Researcher: The target is the DNA polymerase/3'-5' exonuclease PolX from Verrucomicrobiota, possibly just one domain of it.

Target sequence: MMEKNDIASVLDEIATFMELTGENPFKIRAYSAGARILENMTEDLGEVIASGKLADIPGLGEALVDKITTLRRDGVLPFHQKLKASIPAGLLEVMQIPGSARRRSARSGRSSPSRISRN

Starting antibody Fv, numbered sequentially along each chain: VH: QVQLVESGPEMRKPGESLKISCKTSGYSSDDPWIAWVRQLPGKGLQWMGIIDADDGNIRYHPSVQGHVTMSTDSSLTTAYLQWSSLKASDTGIYYCARPDPGILSGGFLDSWGQGTLVTVSS VL: DIQLTQSPDSLAVSLGERATINCKSSQSLLWRLSQKNYLAWYQHKSGQPPKLLFFWASTRASGVSDRFSGSGSGTDFTLTIDNLQAEDVALYYCQHLSLDYANFGQGTKLEIK

In silico complex, binder last:
């Protein structure tokens, strides 16, 4: 089972890939906000999912609830894998260079939606 | 091809309620975002807001926040724009629009309904 | 808040000539990671819904004549119509998208001189 902060990191990575590909900003915001909700959640995620209350949390729509539940259960999300595969390998390499390292696997503690920024 | 079909013209008096609709036809929405854009008499286009028909996430333009309500039906094929109390200044043409689900265009509005004329006068 | 100001408010251009419409944003529309400007152009003819001309400032939408071009970056954007035709008479709008909402410019009316 994937831990809450690792799920949040996956949601942030999805938002970053969506930004890289020029996705709809409102969709990008939904994923980054979802990551912040998970990071700030004080309740145990496994218990919230088991009780069916994840959908009751403001800011988490049904699509995000399903993705969070899948990540918790399976540790992998086909949507995320497909999206990652669509990113040119050179861009993934650049993202890991200092100064462009807005995304790190296993990183936690990034709490601000302002990580996804407009210039 | 995806088509957006809006409900017909409406005439109302100030203070009355109204709900207009925008139905997707042609095929199921792959990207269920529907925007509403209006043109008031003598004015340009005004973006009013956008709704994700799948999960109901909504962003209103500040200028219409609290005055209109956006919603969708349970089948996710119809979006609605609703007023609880119309004003004469609401008179105008109301378009629904969406990004093309087959082309990543950054959320810009590729497909448009034909427009609904709303007339509010005493 | 991001405001878009178009110039001119209206213009008249002779058939076959070039029309130039400018759009200035109060803030940069360039997104750092994508290197894309979240700016679009629309054509709006009376009695018809608006038609998307360009997105990401300079990417042509389907079915748009190659006489049209979009350019610019950051805060300053231009729509250019070469070899002007009678069918190009319309209102033209720029539009931004942000994380919170969108705005249109005030519009530019294009007429044949």
């Amino acid at each position: 089972m994937m831990e809450k902060n690792d799920i949040a990191s996956v949601l942030d990575e999805i938002a970053t890939f969506m930004e890289l590909t020029g996705e709809n900003p409102f969709k990008i915001r939904a994923y980054s906000a979802g990551a912040r909700i998970l990071e700030n959640m004080t309740e145990d995620l496994g218990e919230v999912i088991a009780s069916g209350k994840l959908a009751d949390i403001p800011g988490l729509g049904e699509a995000l609830v399903d993705k969070i539940t899948t990540l918790r259960r399976d540790g992998v999300l086909p949507f995320h894998q497909k999206l990652k595969a669509s990113i040119p390998a050179g861009l993934l390499e650049v993202m890991q260079i200092p100064g462009s390292a807005r995304r790190r696997s296993a990183r936690s503690g990034r709490s601000s939606p302002s990580r996804i920024s407009r210039n | 091809q995806v088509q957006l079909v809006e409900s017909g013209p409406e005439m109302r008096k100030p203070g009355e309620s109204l709900k207009i609709s925008c139905k997707t036809s042609g095929y199921s929405s792959d990207d269920p975002w529907i925007a509403w854009v209006r043109q008031l008499p003598g004015k340009g286009l005004q973006w009013m807001g956008i709704i994700d028909a799948d999960d109901g996430n909504i962003r209103y333009h500040p200028s219409v926040q609290g005055h209109v309500t956006m919603s969708t039906d349970s089948s996710l094929t119809t979006a609605y724009l609703q007023w609880s109390s119309l004003k004469a200044s609401d008179t105008g043409i109301y378009y629904c629009a969406r990004p093309d689900p087959g082309i990543l265009s950054g959320g810009f509005l590729d497909s448009w309904g034909q427009g609904t004329l709303v007339t509010v006068s005493s | 808040d991001i405001q878009l100001t178009q110039s001119p408010d209206s213009l008249a251009v002779s058939l076959g000539e070039r029309a130039t419409i400018n759009c200035k944003s109060s803030q940069s529309l360039l997104w750092r990671l994508s290197q894309k400007n979240y700016l679009a152009w629309y054509q709006h003819k009376s009695g018809q819904p608006p038609k998307l001309l360009f997105f990401w400032a300079s990417t042509r939408a389907s079915g748009v004549s190659d006489r049209f071009s979009g350019s610019g970056s950051g805060t300053d954007f231009t729509l250019t119509i070469d070899n002007l035709q009678a069918e190009d008479v319309a209102l033209y709008y720029c539009q931004h998208l942000s994380l919170d909402y969108a705005n249109f410019g005030q519009g530019t009316k294009l007429e044949i001189k």

Modeller: Every structure and outcome here reflects a computational prediction of the interface, and none is a laboratory measurement.

Researcher: What does H:p.Pro32Tyr/L:p.Trp31Phe do, in the first CDR of the heavy (H:) and light (L:) chains?

Modeller: The pair is computed to be neutral, so the starting design remains the template. Neither side chain at H:32 makes steady contact. L:Trp31 rests against target Glu19 and Pro25, whereas the smaller phenylalanine keeps only Pro25. H:Leu104 also loses target Thr21, and L:Leu33 loses target Arg102, apparently at little cost.

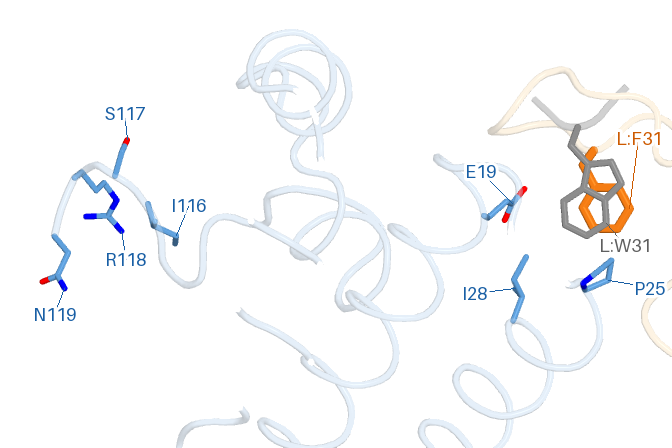
L:p.Trp31Phe near target Glu19, Pro25 and Ile28, with the old side chain gray, the new one orange and target residues blue. The close-ups each come from a single predicted structure, whose polar contacts are dashed; the text goes by what most predictions agree on, which may be fewer bonds.

Researcher: How does H:p.Asn57Tyr fare in CDR-H2?

Modeller: It is computed to be unfavorable. H:Asn57 has no consistent contact with the target, yet with tyrosine the complex has no reliable placement. The ring may be too bulky here, but there is no lost contact to explain the result.

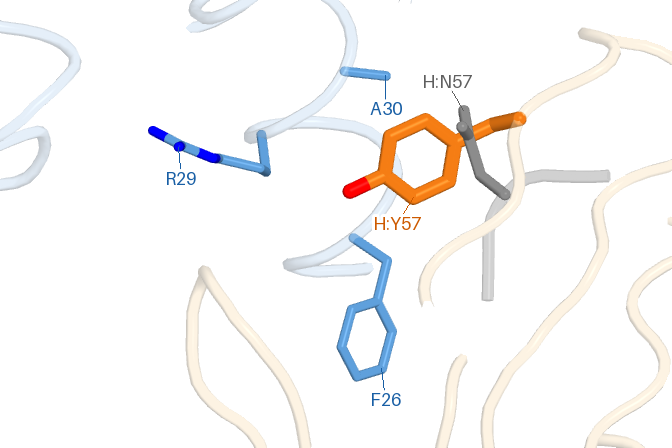
H:p.Asn57Tyr with target Phe26, Arg29 and Ala30.

Researcher: And L:p.Ser34Thr, in CDR-L1?

Modeller: That mutation is computed to be strongly unfavorable. L:Ser34 lies against target Leu20, and with threonine the binding geometry becomes uncertain. Threonine keeps the hydroxyl but adds a methyl branch close to the backbone, which could crowd a snug contact or change the loop's preferred shape.

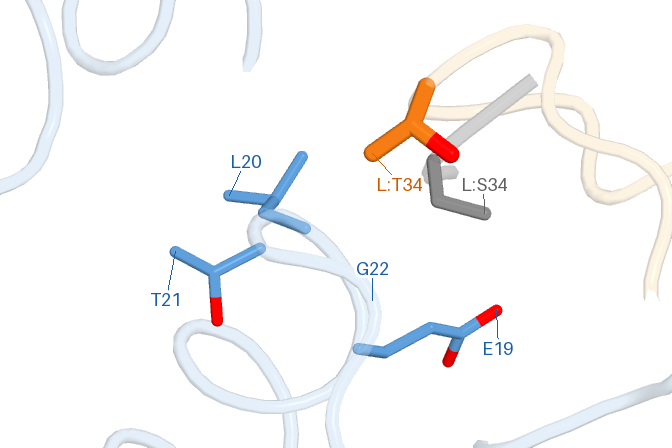
L:p.Ser34Thr laid onto the earlier design's pose, with target Glu19, Leu20, Thr21 and Gly22.

Researcher: What happens with H:p.Gly106Phe in CDR-H3?

Modeller: The design is computed to be unfavorable. H:Gly106 forms a backbone-to-backbone hydrogen bond with target Gly22, and phenylalanine replaces it with simple packing. L:Leu99 picks up target Ile28, but H:Asp31 loses its salt bridge to target Lys27, and H:Leu104 parts from target Thr21 and Glu23. The ring seems to gain its contact at the expense of its neighbors.

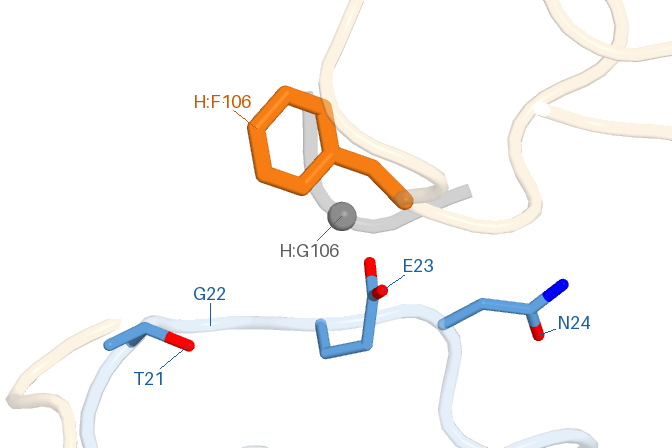
H:p.Gly106Phe beside target Thr21, Gly22, Glu23 and Asn24.

Researcher: What about H:p.Arg59Lys/L:p.Leu29His, in CDR-H2 and CDR-L1?

Modeller: Together they are computed to make no real difference, and the template stays. H:Arg59 leans on target Phe26 and Arg29. Lysine keeps Phe26, but still holds a positive charge near Arg29, so any repulsion remains. Neither residue at L:29 engages the target steadily. The binder shifts, giving H:Asp55 a contact with target Ala63 while H:Leu104 and L:Leu33 lose some of theirs.

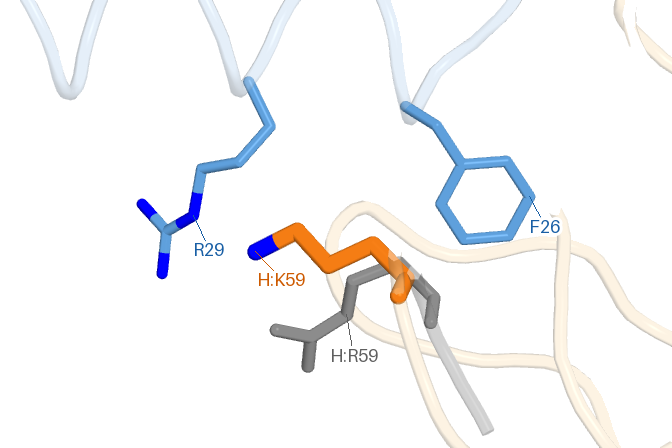
H:p.Arg59Lys next to target Phe26 and Arg29.

Researcher: How does H:p.Gly107Ser come out, in CDR-H3?

Modeller: Serine there is computed to be unfavorable. H:Gly107 only grazes target Asn24, and the serine design has no dependable pose. Glycine allows backbone angles that other residues adopt poorly, so its value may lie in shaping the loop.

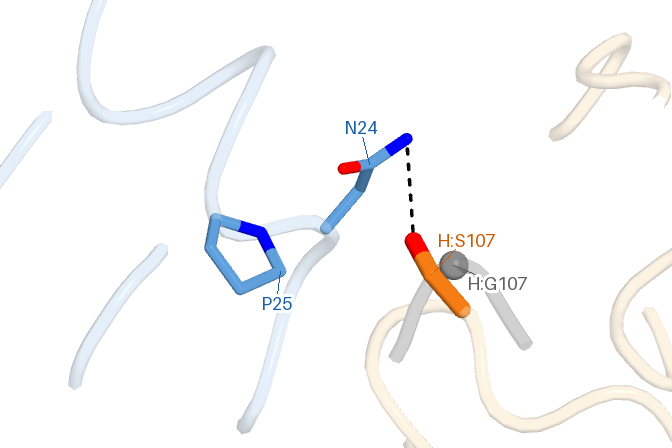
H:p.Gly107Ser near target Asn24 and Pro25.

Researcher: What is the result for H:p.Asp54Ser in CDR-H2?

Modeller: It is computed to be favorable, and this design becomes the template. H:Asp54 brushes target Glu62 and Ala63, while serine brushes only Glu62. Removing a negative charge near that glutamate plausibly eases repulsion. No new contact accounts for the gain: in fact, the hydrogen bond from H:Gly106 to target Gly22 disappears, as does the contact of L:Leu33 with target Arg102.

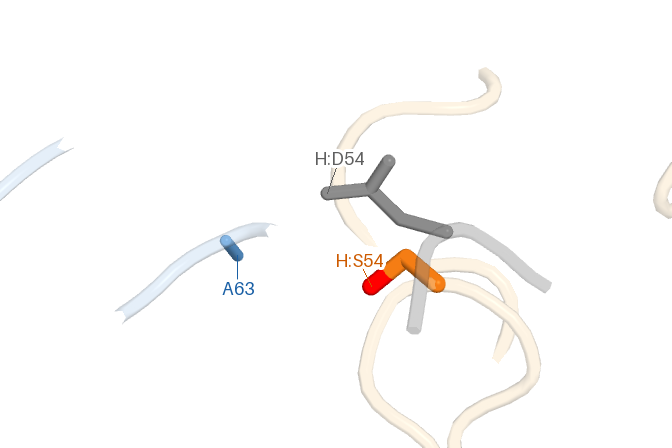
H:p.Asp54Ser beside target Ala63.

Researcher: With H:Ser54 in place, what does H:p.Asp55Thr/H:p.Gly107Val do?

Modeller: The combination is computed to be highly unfavorable. In the template, H:Asp55 sits against target Gly61 and H:Gly107 skims target Asn24. After the change, the binder cannot be placed with confidence. A branched valine where even serine is poorly tolerated is a reasonable suspect, but the threonine's share cannot be separated out.

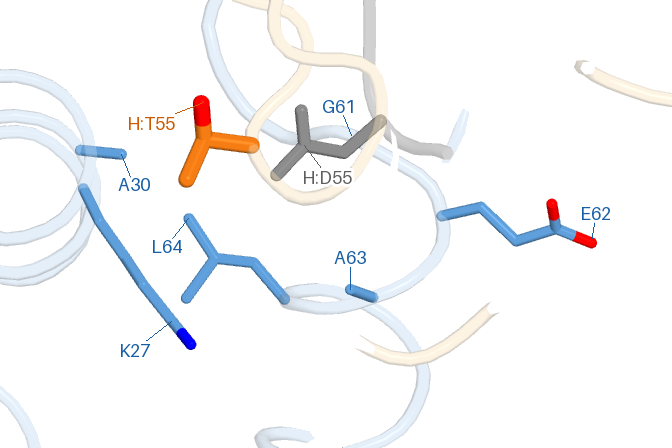
H:p.Asp55Thr laid onto the earlier design's pose, with target Gly61, Glu62, Ala63 and Leu64.

Researcher: And H:p.Gly107Asn/L:p.Trp31Phe?

Modeller: This pair is computed to be very unfavorable too. The template has H:Gly107 near target Asn24 and L:Trp31 against target Glu19 and Pro25, but no trustworthy arrangement emerges for the variant. Since L:Phe31 is tolerated in the earlier neutral pair, suspicion falls mainly on losing the glycine, though this design does not isolate it.

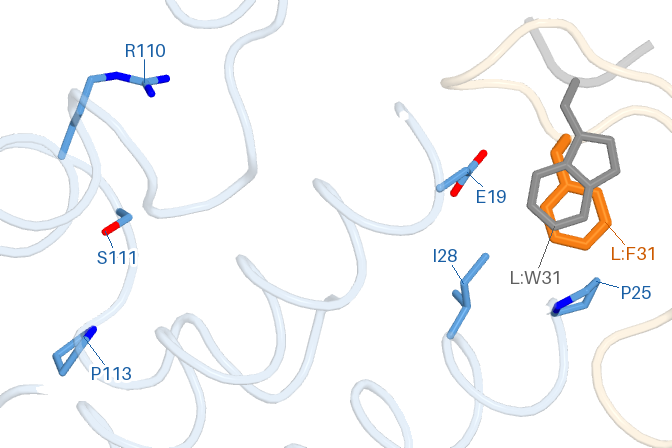
L:p.Trp31Phe with target Glu19, Pro25 and Ile28.

Researcher: How does CDR-H3 take H:p.Gly106Arg?

Modeller: Arginine is computed to be unfavorable. Like the glycine in this template, it makes only glancing contact with target Gly22 through Pro25, and it forms no salt bridge with Glu23. H:Leu104 loses target Thr21 and Glu23, just as it does with phenylalanine. That suggests a large side chain at H:106 disturbs the loop's fit, whether aromatic or charged.

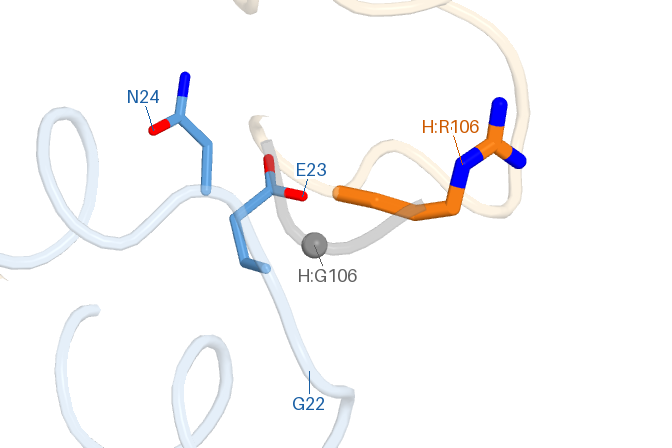
H:p.Gly106Arg near target Gly22, Glu23 and Asn24.

Researcher: In CDR-L3, what comes of L:p.Leu97Ile/L:p.Ser98Trp?

Modeller: The change is computed to be unfavorable by a wide margin. L:Leu97 nestles against target Pro25 and Phe26, which L:Ser98 touches lightly, and the mutated binder finds no convincing position. Isoleucine moves the branch toward the backbone and tryptophan adds considerable bulk. Either could spoil the fit around those two rings.

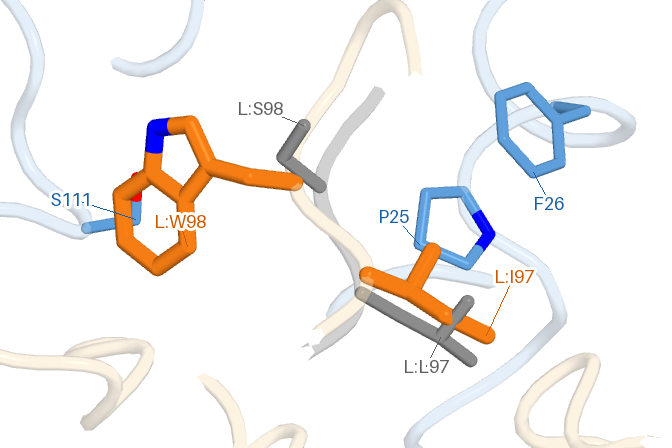
L:p.Leu97Ile/L:p.Ser98Trp with target Pro25, Phe26 and Ser111.

Researcher: What about L:p.Ser98Pro alone?

Modeller: Proline is computed to be strongly unfavorable. The serine has only slight contact with target Pro25 and Phe26, yet replacing it leaves the whole pose in doubt. Proline restricts the backbone and removes its amide hydrogen, so it may distort the loop that positions L:Leu97 and L:Leu99.

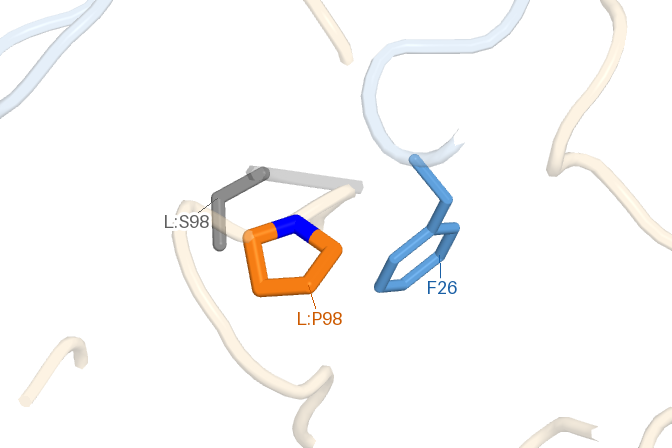
L:p.Ser98Pro beside target Phe26.

Researcher: How does L:p.Lys36Arg do in CDR-L1?

Modeller: That substitution is computed to be unfavorable. Both side chains lie against target Gly22, but with arginine the binder moves. L:Ser34 gains target Glu19, and H:Asp31 is no longer close to the like-charged target Glu23. However, L:Tyr38 loses its hydrogen bond to the Gly22 backbone and H:Leu104 loses Glu23. The charge is conserved, so arginine's broader tip is the likelier problem.

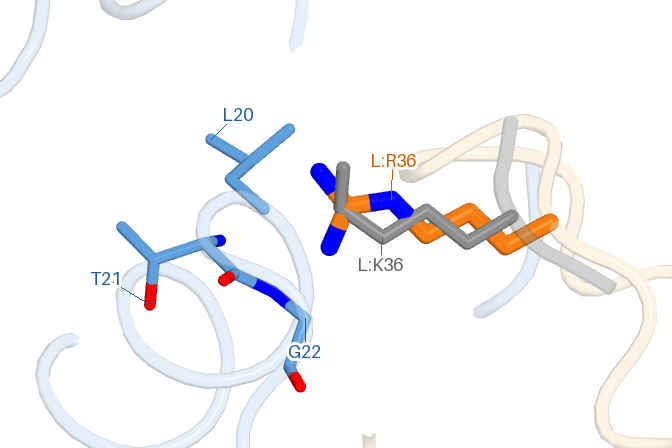
L:p.Lys36Arg with target Leu20, Thr21 and Gly22.

Researcher: And L:p.Ser98Arg?

Modeller: It is computed to be unfavorable, and heavily so. Arginine gives up the serine's light contact with target Pro25 and Phe26 and merely grazes target Asn119. In the shifted pose, H:Gly106 regains its backbone bond to target Gly22, but L:Tyr38 loses its own, and H:Leu104 comes off target Thr21 and Glu23. The long side chain probably fits poorly enough to unseat other loops.

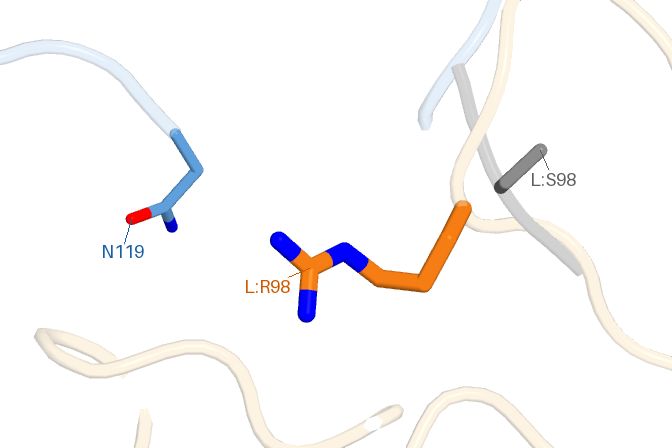
L:p.Ser98Arg near target Asn119.

Researcher: What does H:p.Asp55His do in CDR-H2?

Modeller: Histidine is computed to be favorable, and it joins H:Ser54 in the template. Where aspartate rests on target Gly61, histidine hydrogen-bonds to target Tyr31 and packs against both Tyr31 and Ala63. H:Ser54 gains backbone-to-backbone bonds with target Glu62 and Ala63, and H:Asn57 bonds to the backbone of target Phe26. A polar ring appears well suited to this spot, offering both a packing surface and hydrogen bonding while removing another negative charge near Glu62.

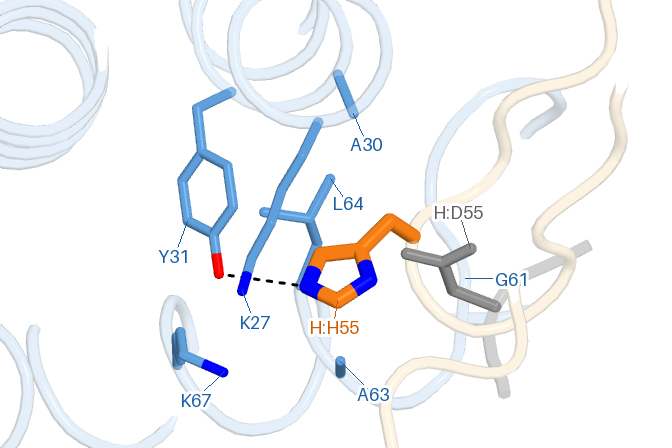
H:p.Asp55His among target Lys27, Tyr31, Gly61 and Ala63.

Researcher: On that template, how does L:p.Ser98Asn/L:p.Leu99Met fare?

Modeller: The pair is computed to be favorable, and both mutations are carried forward. Asparagine keeps the serine's light touch on target Pro25 and Phe26, though not on Ser112. Methionine covers target Pro25, Ile28 and Arg29 as leucine does, but without the backbone hydrogen bond to Arg29. Its flexible chain may fit that surface more comfortably. Still, the contacts do not explain the gain, and neither mutation can take the credit alone.

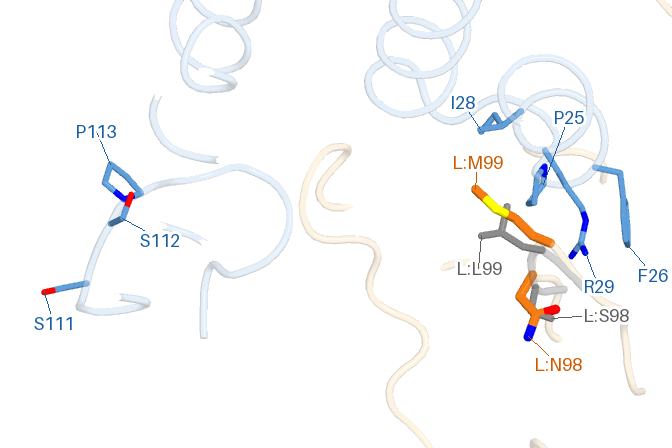
L:p.Ser98Asn/L:p.Leu99Met with target Pro25, Phe26, Ile28 and Arg29.

Researcher: What about L:p.Asn98Glu/L:p.Asp100Tyr in the same loop?

Modeller: This design is computed to be unfavorable, so the template is kept. Glutamate skims target Pro25 and Phe26 much as asparagine does. L:Asp100 forms a salt bridge with target Arg29, which tyrosine trades for a hydrogen bond and packing on Arg29, plus contact with target Pro113 and Ser114. Losing the charge pair may outweigh the added surface, although the glutamate could also contribute.

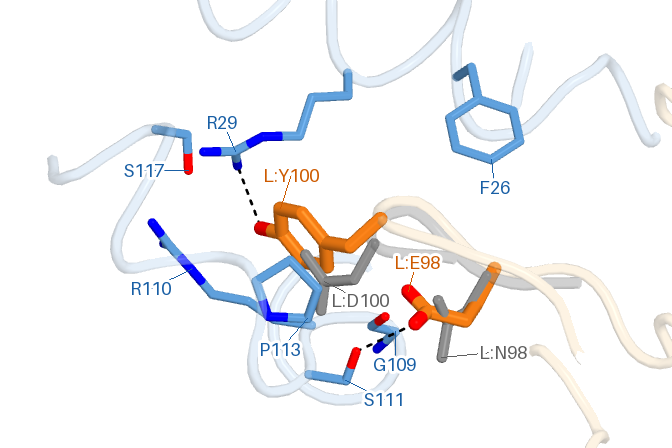
L:p.Asn98Glu/L:p.Asp100Tyr, with the old binder laid onto the new pose, near target Phe26, Arg29 and Pro113.

Researcher: Which design is best overall?

Modeller: The one carrying H:p.Asp54Ser/H:p.Asp55His/L:p.Ser98Asn/L:p.Leu99Met. It is computed to be far more favorable than the start, and its interface is predicted with confidence.

Its sequence is: VH: QVQLVESGPEMRKPGESLKISCKTSGYSSDDPWIAWVRQLPGKGLQWMGIIDASHGNIRYHPSVQGHVTMSTDSSLTTAYLQWSSLKASDTGIYYCARPDPGILSGGFLDSWGQGTLVTVSS VL: DIQLTQSPDSLAVSLGERATINCKSSQSLLWRLSQKNYLAWYQHKSGQPPKLLFFWASTRASGVSDRFSGSGSGTDFTLTIDNLQAEDVALYYCQHLNMDYANFGQGTKLEIK

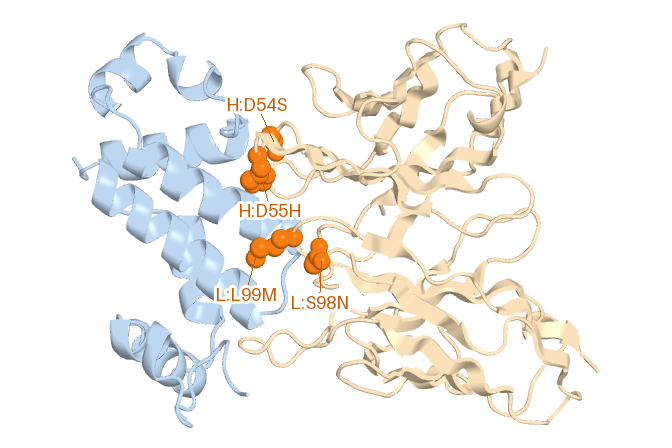
The whole final complex, with the target pale blue, the binder pale orange and side chains that differ from the start as orange spheres.

Researcher: So what does this target want from a binder?

Modeller: The predictions favor a hydrophobic cradle around target Pro25 and Phe26. H:Trp33, H:Trp47, H:Ile50, H:Arg59 and L:Leu97 surround Phe26, while L:Trp31, L:Tyr38, L:Leu97 and L:Met99 cover Pro25. Next to this, the target's backbone at Gly22 and Glu23 suits aromatic hydrogen-bond donors, with L:Tyr38 bonding to both and L:Trp56 to Gly22. H:Leu104 supplies nonpolar packing on target Thr21 and Glu23, as L:Leu33 does on target Glu19 and Leu20.

Near target Glu62, Ala63 and Tyr31, the predictions prefer a small neutral residue at H:54 and a polar ring at H:55 over the original aspartates. Acidic residues fit where they have a positive partner, as L:Asp100 has in target Arg29 and H:Asp30 in target Lys67.

They also favor keeping glycine at H:106 and H:107, serine at L:34, lysine at L:36, and a small polar residue at L:98, where asparagine does well alongside L:Met99. The changes to avoid are bulk in the CDR-H3 glycine positions, tyrosine at H:57, and proline or arginine at L:98. Even conservative swaps around target Leu20 and Gly22 are computed to be unfavorable, so that edge of the site appears to need a precise fit.